Interviewer: The target is a transcriptional regulator of the HxlR family from Terriglobus roseus, possibly just one domain of it.

Target sequence: MPVDRKRFSSCPIERTLAVLSGRWKAVVVLNLFSGSKRYSDLLRHATGVTERVLTQVLRELEEDGVVQKTDGFWRLTELGFNLIAAMNGLLAWGVQHANALPER

Starting nanobody, numbered sequentially: QVQLVESGGGLVQTGGSLRLSCAASGRTLSDYNVGWFRQAPGKEREFVSSILVPNDRTFYANSVKGRFTISRDNAKNTVYLQMNSLKAEDTAVYYCAAIDASTPFFRIPGFYEYWGQGTQVTVSS

Predicted starting complex, target first:
């Protein structure tokens, strides 16, 4: 059974963070940027992820409308590409302030 | 190696239009995501627009959305930026840049490998 996901309040930032919650959500989304991939390709590219975790991550991203599966391939939706565009802003912030951020 | 040359800049009045071109040589742009960036005096280079391969998916900075349109002509190995309803704050040097299509960081100038020399756009009131 899929893992139930908490619903957050109407606060947009909390809803956004829930979409990317967990270790592997961002990794999978970024890996699909270069093109659609089979499950086995995603498993190979996301070093250290287990099959159970990857399966859960893909289900949750699909429920959120970020990815979709067609003919055995996983791909980003329009929402998924817009999410990557937003992640670019966060990455830029992280790079700019790397020396101020704790590494643990 | 990709060489990029911007053209089409110039002086225009507020409300006017310009079309910028980014012509590539050395390699085809069909394997690259292309971005337009701009830099006004005293400011940092900022993202304007991008067009992604293979499906020509487009993205725009909020400040230009609805006014600017990016497009690609693979036969001419050229990317265009149609700029309508120009405002004084659009005054800047505009740069086109290319990044490998597999790199997801298409809004961040520091990840772009190839850059043009820039073309000046000046919007007078």
């Amino acid at each position: 059974m899929p893992v139930d996901r908490k619903r957050f309040s109407s606060c947009p930032i909390e809803r956004t963070l829930a979409v990317l919650s967990g270790r592997w959500k961002a990794v999978v989304v970024l890996n699909l940027f270069s093109g659609s991939k089979r499950y086995s390709d995603l498993l190979r590219h996301a070093t250290g992820v287990t099959e159970r975790v990857l399966t859960q991550v893909l289900r949750e991203l699909e429920e959120d409308g970020v990815v979709q599966k067609t003919d055995g391939f996983w791909r980003l939706t329009e929402l998924g590409f817009n999410l990557i565009a937003a992640m670019n802003g966060l990455l830029a912030w992280g790079v700019q302030h790397a020396n101020a951020l704790p590494e643990r | 190696q990709v060489q990029l040359v911007e053209s089409g800049g110039g002086l225009v009045q507020t409300g006017g239009s310009l079309r910028l071109s980014c012509a590539a040589s050395g390699r085809t742009l069909s394997d690259y995501n292309v971005g337009w960036f701009r830099q006004a005096p005293g400011k940092e280079r900022e993202f304007v627009s991008s067009i992604l391969v293979p499906n020509d998916r487009t993205f725009y900075a909020n400040s230009v959305k609805g006014r600017f349109t990016i497009s690609r002509d693979n036969a001419k190995n050229t990317v265009y930026l149609q700029m309508n309803s120009l405002k004084a704050e659009d005054t800047a040097v505009y740069y086109c840049a290319a990044i490998d299509a597999s790199t997801p960081f298409f809004r961040i100038p520091g990840f772009y490998e190839y850059w043009g020399q820039g073309t000046q756009v000046t919007v007078s009131s």

Designer: All structures and binding effects here are computed predictions, not measurements.

Interviewer: The first step changes the binder by Leu52Ser/Ser102Ala/Phe106Tyr. Leu52 rests on target Phe33, and Ser102 grazes target Phe33 and Ser34. Phe106 contacts target Phe33 and Ala85, its backbone hydrogen-bonding to Asn88. Is this tolerated without loss of affinity?

Designer: No, predicted affinity drops, and no reliable binding arrangement emerges. Added polarity around target Phe33 may hurt, but the changes can't be separated. The starting design remains our reference, the best so far.

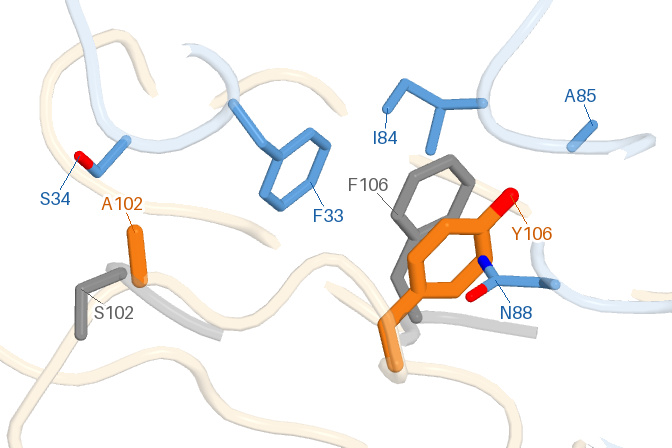
Phe106Tyr and Ser102Ala near target Phe33, Ser34, Ala85 and Asn88, with old side chains gray, new ones orange and target residues blue. Each close-up shows one of several predicted models, with close polar atoms joined by dashes; some don't hold up in repeat predictions, and the text doesn't count them.

Interviewer: Binder Phe105, in the CDR3 loop, touches target Leu91. With Phe105Trp, is binding tightened or loosened?

Designer: Tightened, by the look of the model. Tryptophan keeps target Leu91 and reaches Leu30, Met87 and Asn88. Its larger ring probably covers this mostly hydrophobic helical surface more fully. This becomes the reference.

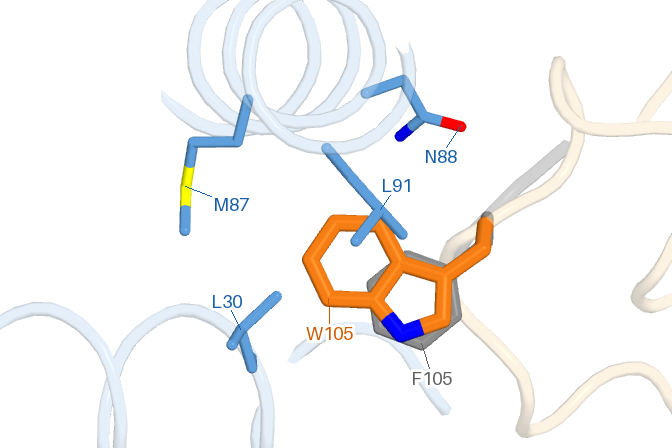
Phe105Trp with target Leu30, Met87, Asn88 and Leu91.

Interviewer: Ser102Phe/Trp105Leu/Ile108Val alters that tryptophan, the lightly engaged serine, and Ile108, which lies against target Asn88 and Ala92. Is binding enhanced?

Designer: No, it is predicted to be greatly diminished, with no dependable placement. Shrinking two hydrophobic side chains could leave gaps, though the bulk added at 102 may also matter.

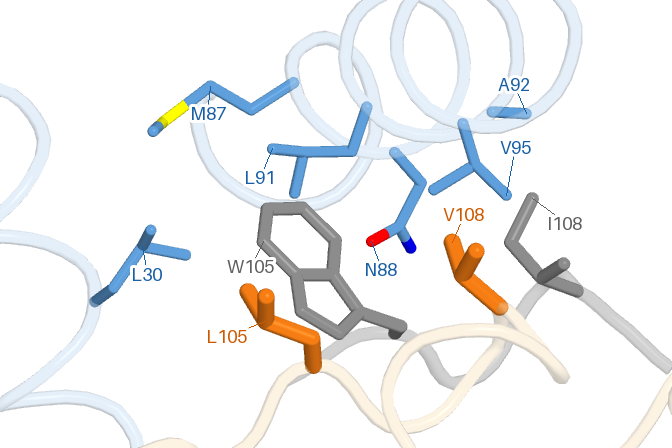
Trp105Leu and Ile108Val with target Leu30, Met87, Asn88, Leu91 and Ala92.

Interviewer: Leu52Asn/Ser102Pro/Phe111Tyr replaces two neighbors of target Phe33, plus Phe111, which contacts target Leu91. Is it tolerated?

Designer: No, computed affinity falls sharply and the binder's position becomes uncertain. Two hydrophobic contacts turn more polar while proline constrains the loop, and any of these could be responsible.

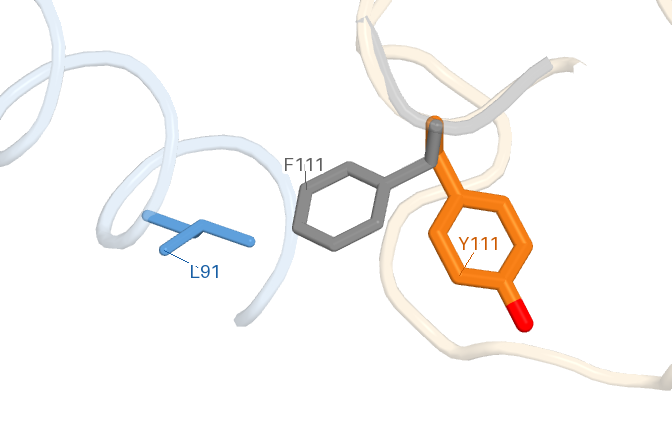
Phe111Tyr beside target Leu91, with the variant laid onto the earlier design's pose.

Interviewer: Binder Pro54, in CDR2, has no consistent target contact. Does Pro54Ile tighten or loosen binding?

Designer: Seemingly neither, in the prediction. Isoleucine reaches target Phe81, as does binder Leu52 now, and binder Arg57 gains packing against target Glu78. The extra contacts bring no clear benefit, so the reference keeps proline.

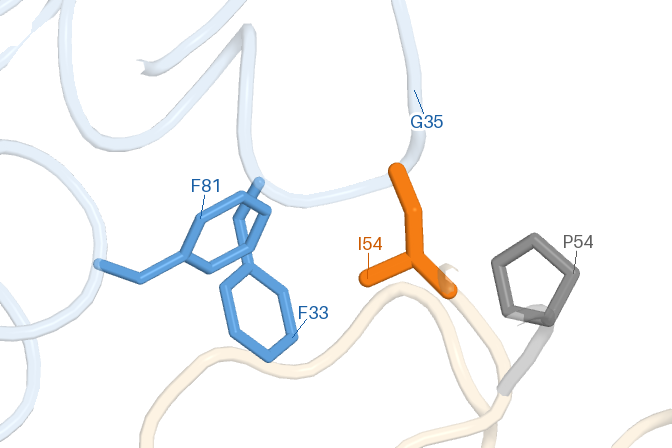
Pro54Ile near target Phe33, Gly35 and Phe81.

Interviewer: Ser102 only skims target Phe33 and Ser34. Is binding enhanced by Ser102Lys alone?

Designer: No, predicted binding is essentially unaltered. Lysine settles against target Ser34 without forming a salt bridge, which suggests room for a long side chain but little reward. The reference stands.

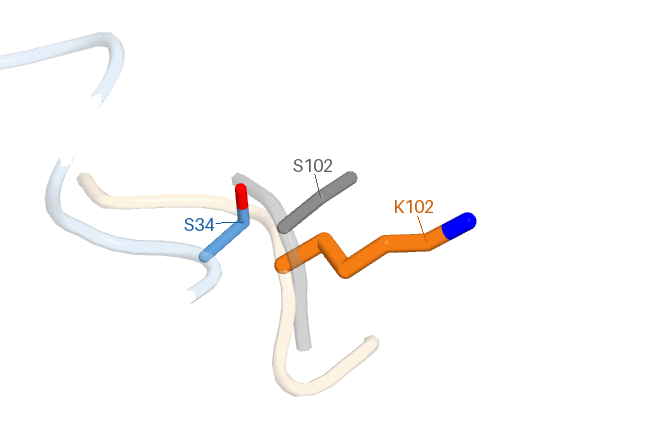
Ser102Lys beside target Ser34.

Interviewer: Binder Arg57, in CDR2, forms a salt bridge with target Glu78 and leans on Phe81. Is Arg57Lys tolerated?

Designer: No, much of the predicted affinity is lost, along with any convincing arrangement. Charge alone is apparently insufficient. Arginine's flat guanidinium group can make paired hydrogen bonds to a carboxylate and lie against an aromatic ring, which lysine imitates poorly.

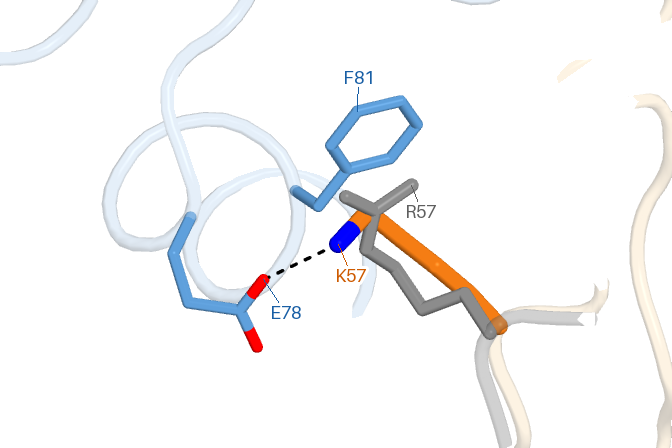
Arg57Lys with target Glu78 and Phe81.

Interviewer: Leu52Met/Phe106Tyr/Ile108Trp changes the binder's contacts with target Phe33, Ala85, Asn88 and Ala92. Tighter or looser?

Designer: Much looser, as modeled, with no trustworthy placement. Tryptophan may crowd the helix, or tyrosine's hydroxyl may lack a partner, but neither is tested alone.

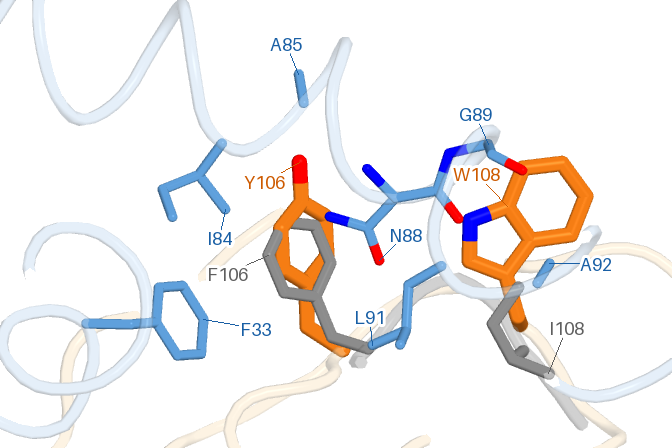
Phe106Tyr and Ile108Trp with target Phe33, Ala85, Asn88, Leu91 and Ala92.

Interviewer: Binder Phe59, in CDR2, covers target Phe81 and Ala85. Does Phe59Leu enhance binding?

Designer: No, expected binding is greatly diminished, and the complex is poorly defined. Leucine is still hydrophobic, so the ring's reach and flat face probably matter against target Phe81.

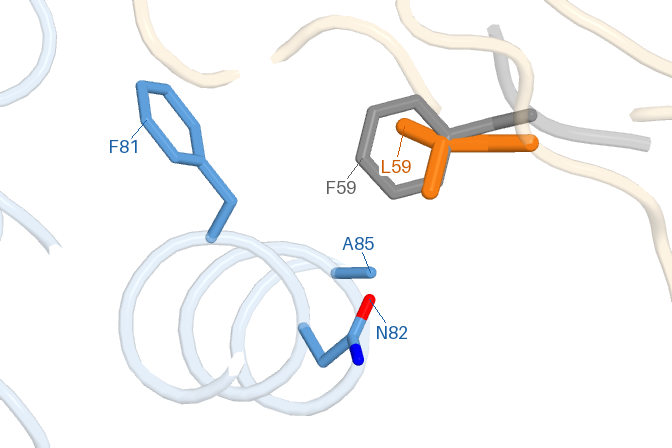
Phe59Leu with target Phe81, Asn82 and Ala85.

Interviewer: Ser102Tyr/Ile108Thr/Phe111Leu alters the residues by target Ser34, Ala92 and Leu91, respectively. Is affinity preserved?

Designer: No, it is predicted to fall steeply, with no reliable fit. Smaller side chains at 108 and 111 might uncover the hydrophobic helix face, although tyrosine could contribute too.

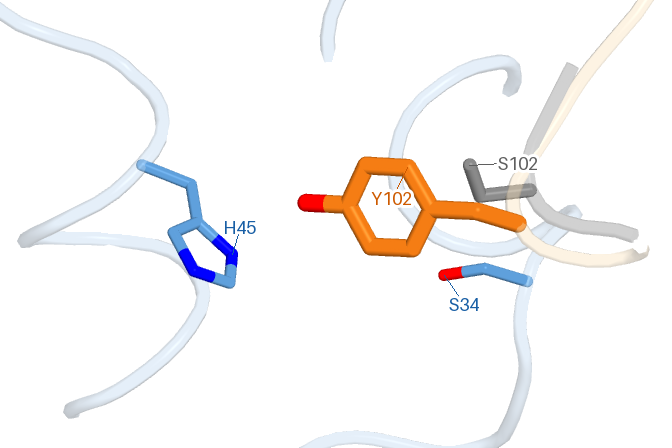
Ser102Tyr near target Ser34 and His45, with the variant laid onto the earlier design's pose.

Interviewer: Binder Pro104 sits against target Leu30 and Phe33, and its backbone hydrogen-bonds to Asn88. Phe59Glu/Pro104Leu/Ile108Leu changes it along with the partners of target Phe81 and Ala92. Tighter or looser?

Designer: Far looser, by prediction, and the binder finds no clear seat. Since even leucine is costly at 59, a charge on that nonpolar patch is a likely culprit. Losing proline may also reshape the loop.

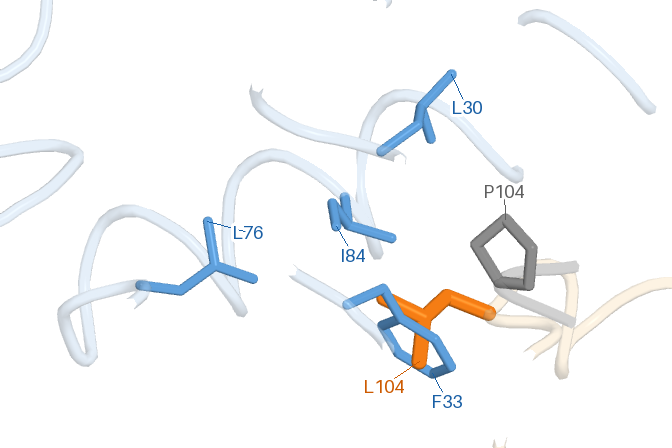
Pro104Leu near target Leu30, Phe33 and Ile84, with the variant laid onto the earlier design's pose.

Interviewer: Binder Trp105 spans target Leu30, Met87, Asn88 and Leu91. Is binding enhanced by Trp105Tyr?

Designer: No, it is diminished in the model. Tyrosine retains only target Leu91, like the original phenylalanine. A single ring seems too small to span the patch.

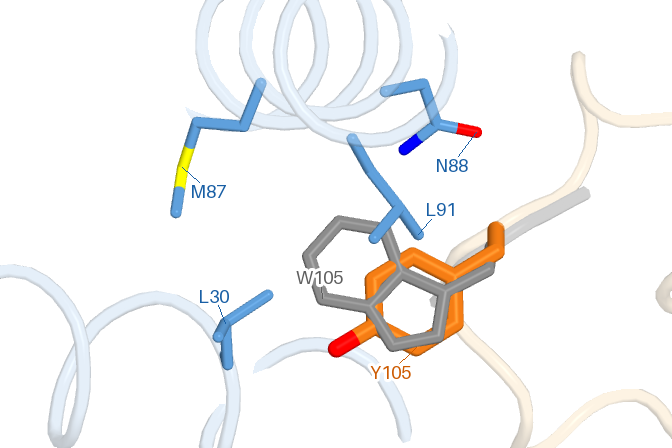
Trp105Tyr with target Leu30, Met87, Asn88 and Leu91.

Interviewer: Binder Phe106 bridges target Phe33 and Ala85, with its backbone bonded to Asn88. Is Phe106His tolerated?

Designer: No, predicted affinity drops heavily, and no credible arrangement remains. Histidine offers the same backbone groups, so its smaller, more polar ring is probably a poor match for these nonpolar neighbors.

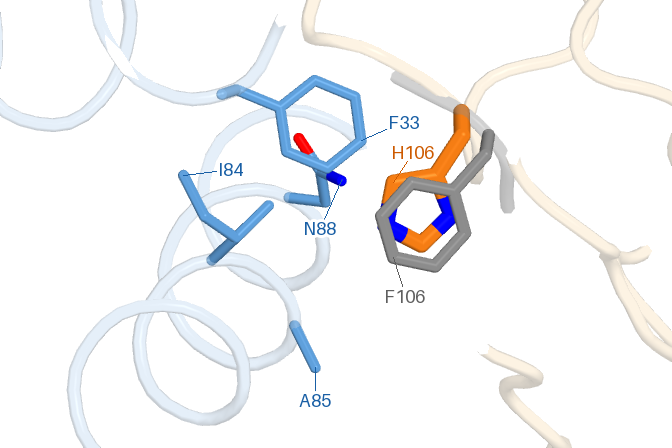
Phe106His with target Phe33, Ile84, Ala85 and Asn88.

Interviewer: Phe59Tyr/Pro104Val/Phe106His alters residues touching target Phe81, Ala85, Leu30, Phe33 and Asn88. Does binding tighten or loosen?

Designer: It loosens greatly in the prediction, leaving the placement unresolved. Phe106His alone does comparable damage, so we learn little about the other changes.

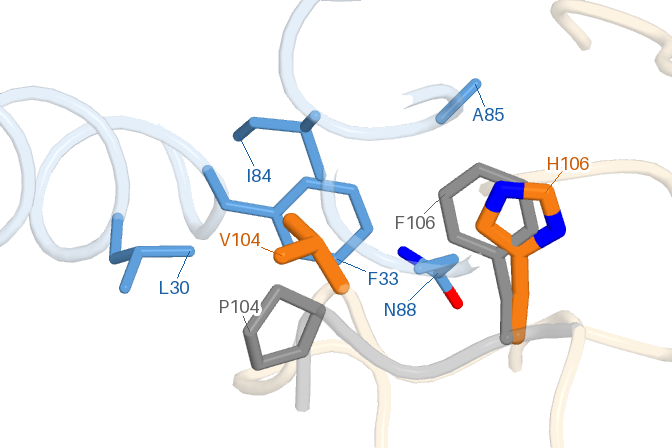
Pro104Val and Phe106His near target Leu30, Phe33, Ala85 and Asn88, with the variant laid onto the earlier design's pose.

Interviewer: Pro54Ile/Asn55Gly/Trp105Phe changes two CDR2 residues lacking consistent contacts, plus the tryptophan stretching from target Leu30 to Leu91. Is binding enhanced?

Designer: No, computed binding is diminished. Ile54 touches target Phe81 again, Gly55 makes no lasting contact, and Phe105 holds only target Leu91. Pro54Ile was neutral alone, so losing tryptophan is the likeliest cause.

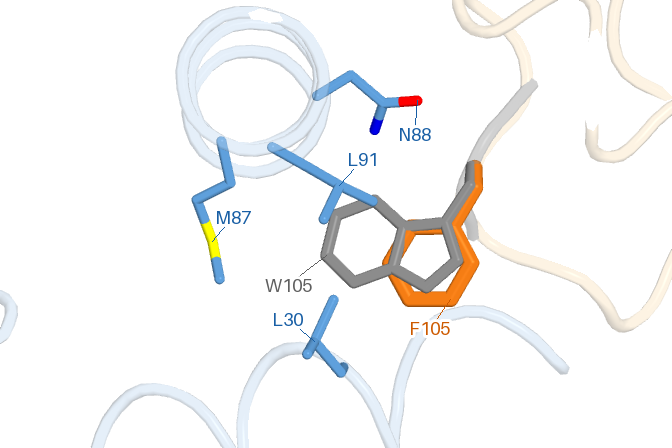
Trp105Phe with target Leu30, Met87, Asn88 and Leu91.

Interviewer: Binder Asn33, in CDR1, and Thr103 both brush target Phe33. Is Asn33Thr/Thr103Asn/Trp105Phe, which also replaces that broadly contacting tryptophan, tolerated?

Designer: No, predicted affinity declines. Binder Thr33 has no steady partner, Asn103 still brushes target Phe33, and Phe105 meets only target Leu91. The smaller ring could account for the loss.

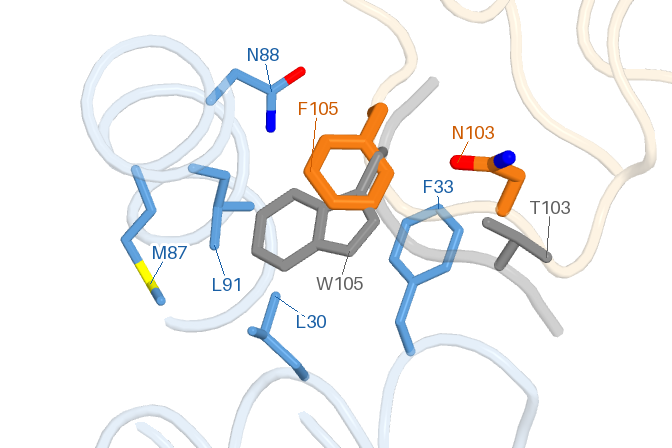
Trp105Phe and Thr103Asn with target Leu30, Phe33, Met87, Asn88 and Leu91.

Interviewer: Binder Arg107 lies against target Asn88 and hydrogen-bonds to it through the backbone. With Arg107Met, is binding tightened or loosened?

Designer: Tightened, by the look of the prediction. Methionine keeps both interactions and also contacts target Ala85. This arginine had no salt bridge, so a flexible, uncharged chain probably offers the packing with less cost in shedding water. This becomes the reference.

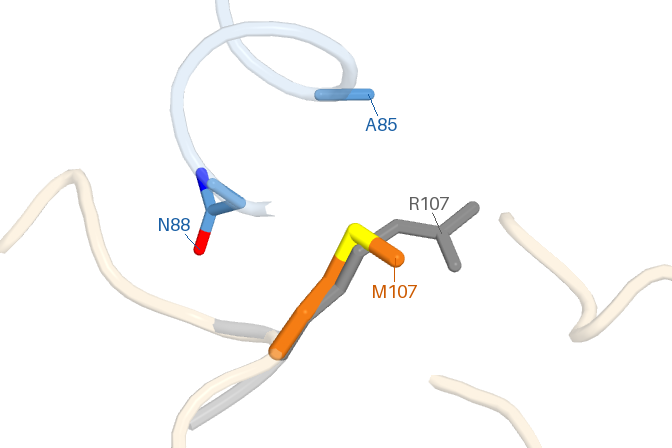
Arg107Met with target Ala85 and Asn88.

Interviewer: In this reference, Ser102 and Thr103 are marginal contacts near target Phe33, and Ile108 touches target Ala92. Does Ser102Lys/Thr103Asn/Ile108Leu enhance binding?

Designer: Yes, predicted binding is enhanced, and all three carry forward. Lys102 meets target Ser34, Asn103 still grazes target Phe33, and Leu108 contacts target Asn88, Leu91 and Ala92. Leucine's different branching may suit the helix, and its earlier loss came alongside other disruptive changes. Lysine alone was neutral earlier, but no variant isolates the source of this gain.

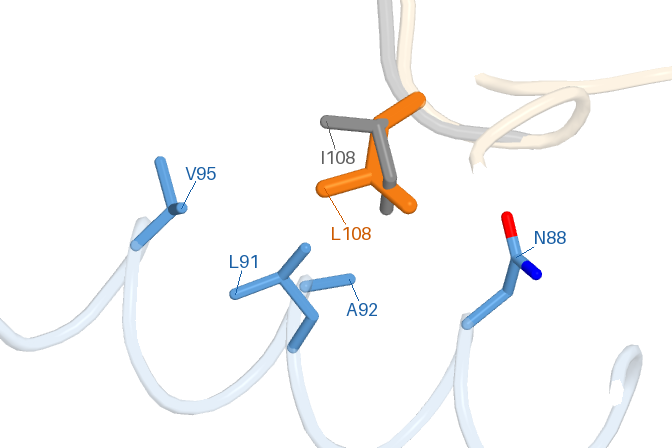
Ile108Leu with target Asn88, Leu91, Ala92 and Val95.

Interviewer: Binder Trp105 still covers target Leu30, Met87, Asn88 and Leu91. Is Trp105Leu alone tolerated?

Designer: No, the predicted loss is large. Leucine keeps only target Leu91, and binder Phe111 loses its own contact there. The tryptophan may therefore both cover the patch and support neighboring contacts.

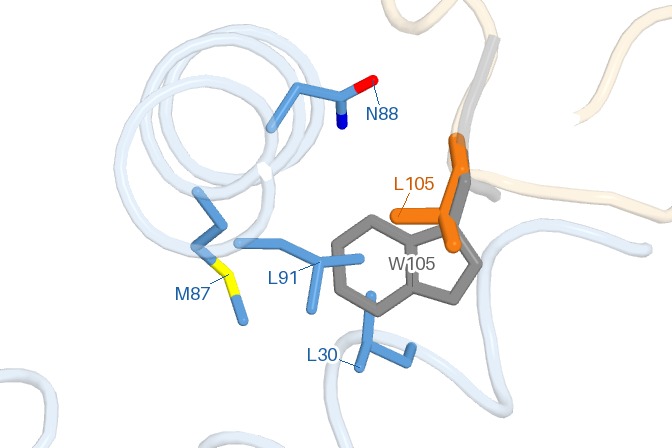
Trp105Leu with target Leu30, Met87, Asn88 and Leu91.

Interviewer: Which design comes out best overall?

Designer: The one carrying Ser102Lys/Thr103Asn/Phe105Trp/Arg107Met/Ile108Leu. It is predicted to bind far better than the start, with a confidently modeled interface.

Its sequence: QVQLVESGGGLVQTGGSLRLSCAASGRTLSDYNVGWFRQAPGKEREFVSSILVPNDRTFYANSVKGRFTISRDNAKNTVYLQMNSLKAEDTAVYYCAAIDAKNPWFMLPGFYEYWGQGTQVTVSS

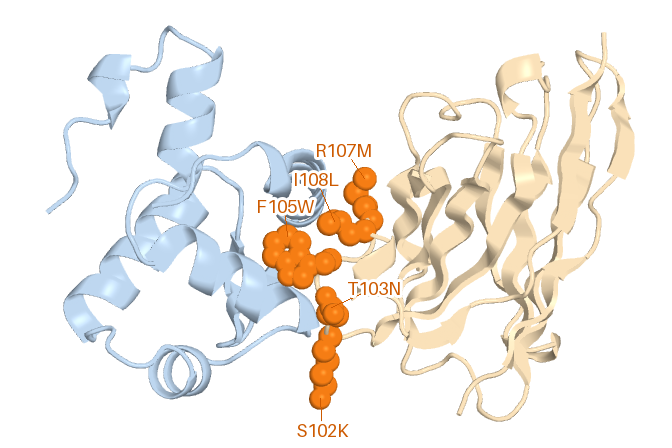
The whole final complex, target pale blue and binder pale orange, with side chains that differ from the start as orange spheres.

Interviewer: What does this target want from a binder?

Designer: The predictions favor broad hydrophobic coverage of its helices, with CDR3 backbone hydrogen bonds from positions 104, 106 and 107 to target Asn88. They prefer tryptophan at binder 105, across target Leu30, Met87 and Leu91, phenylalanine at 106, between target Phe33 and Ala85, and methionine over arginine at 107. In CDR2, they favor Arg57 paired with target Glu78 and Phe59 against target Phe81.

Binder Leu52, Pro104, Leu108 and Phe111 complete the nonpolar surface, though their individual importance is less certain because they change only in combinations. Positions 54 and 102 accept some variation, with no clear gain alone.

The predictions argue against smaller side chains at 105, histidine at 106, leucine at 59 and lysine at 57. Here, keeping a residue's charge or general character is often not enough, and its shape seems to matter too.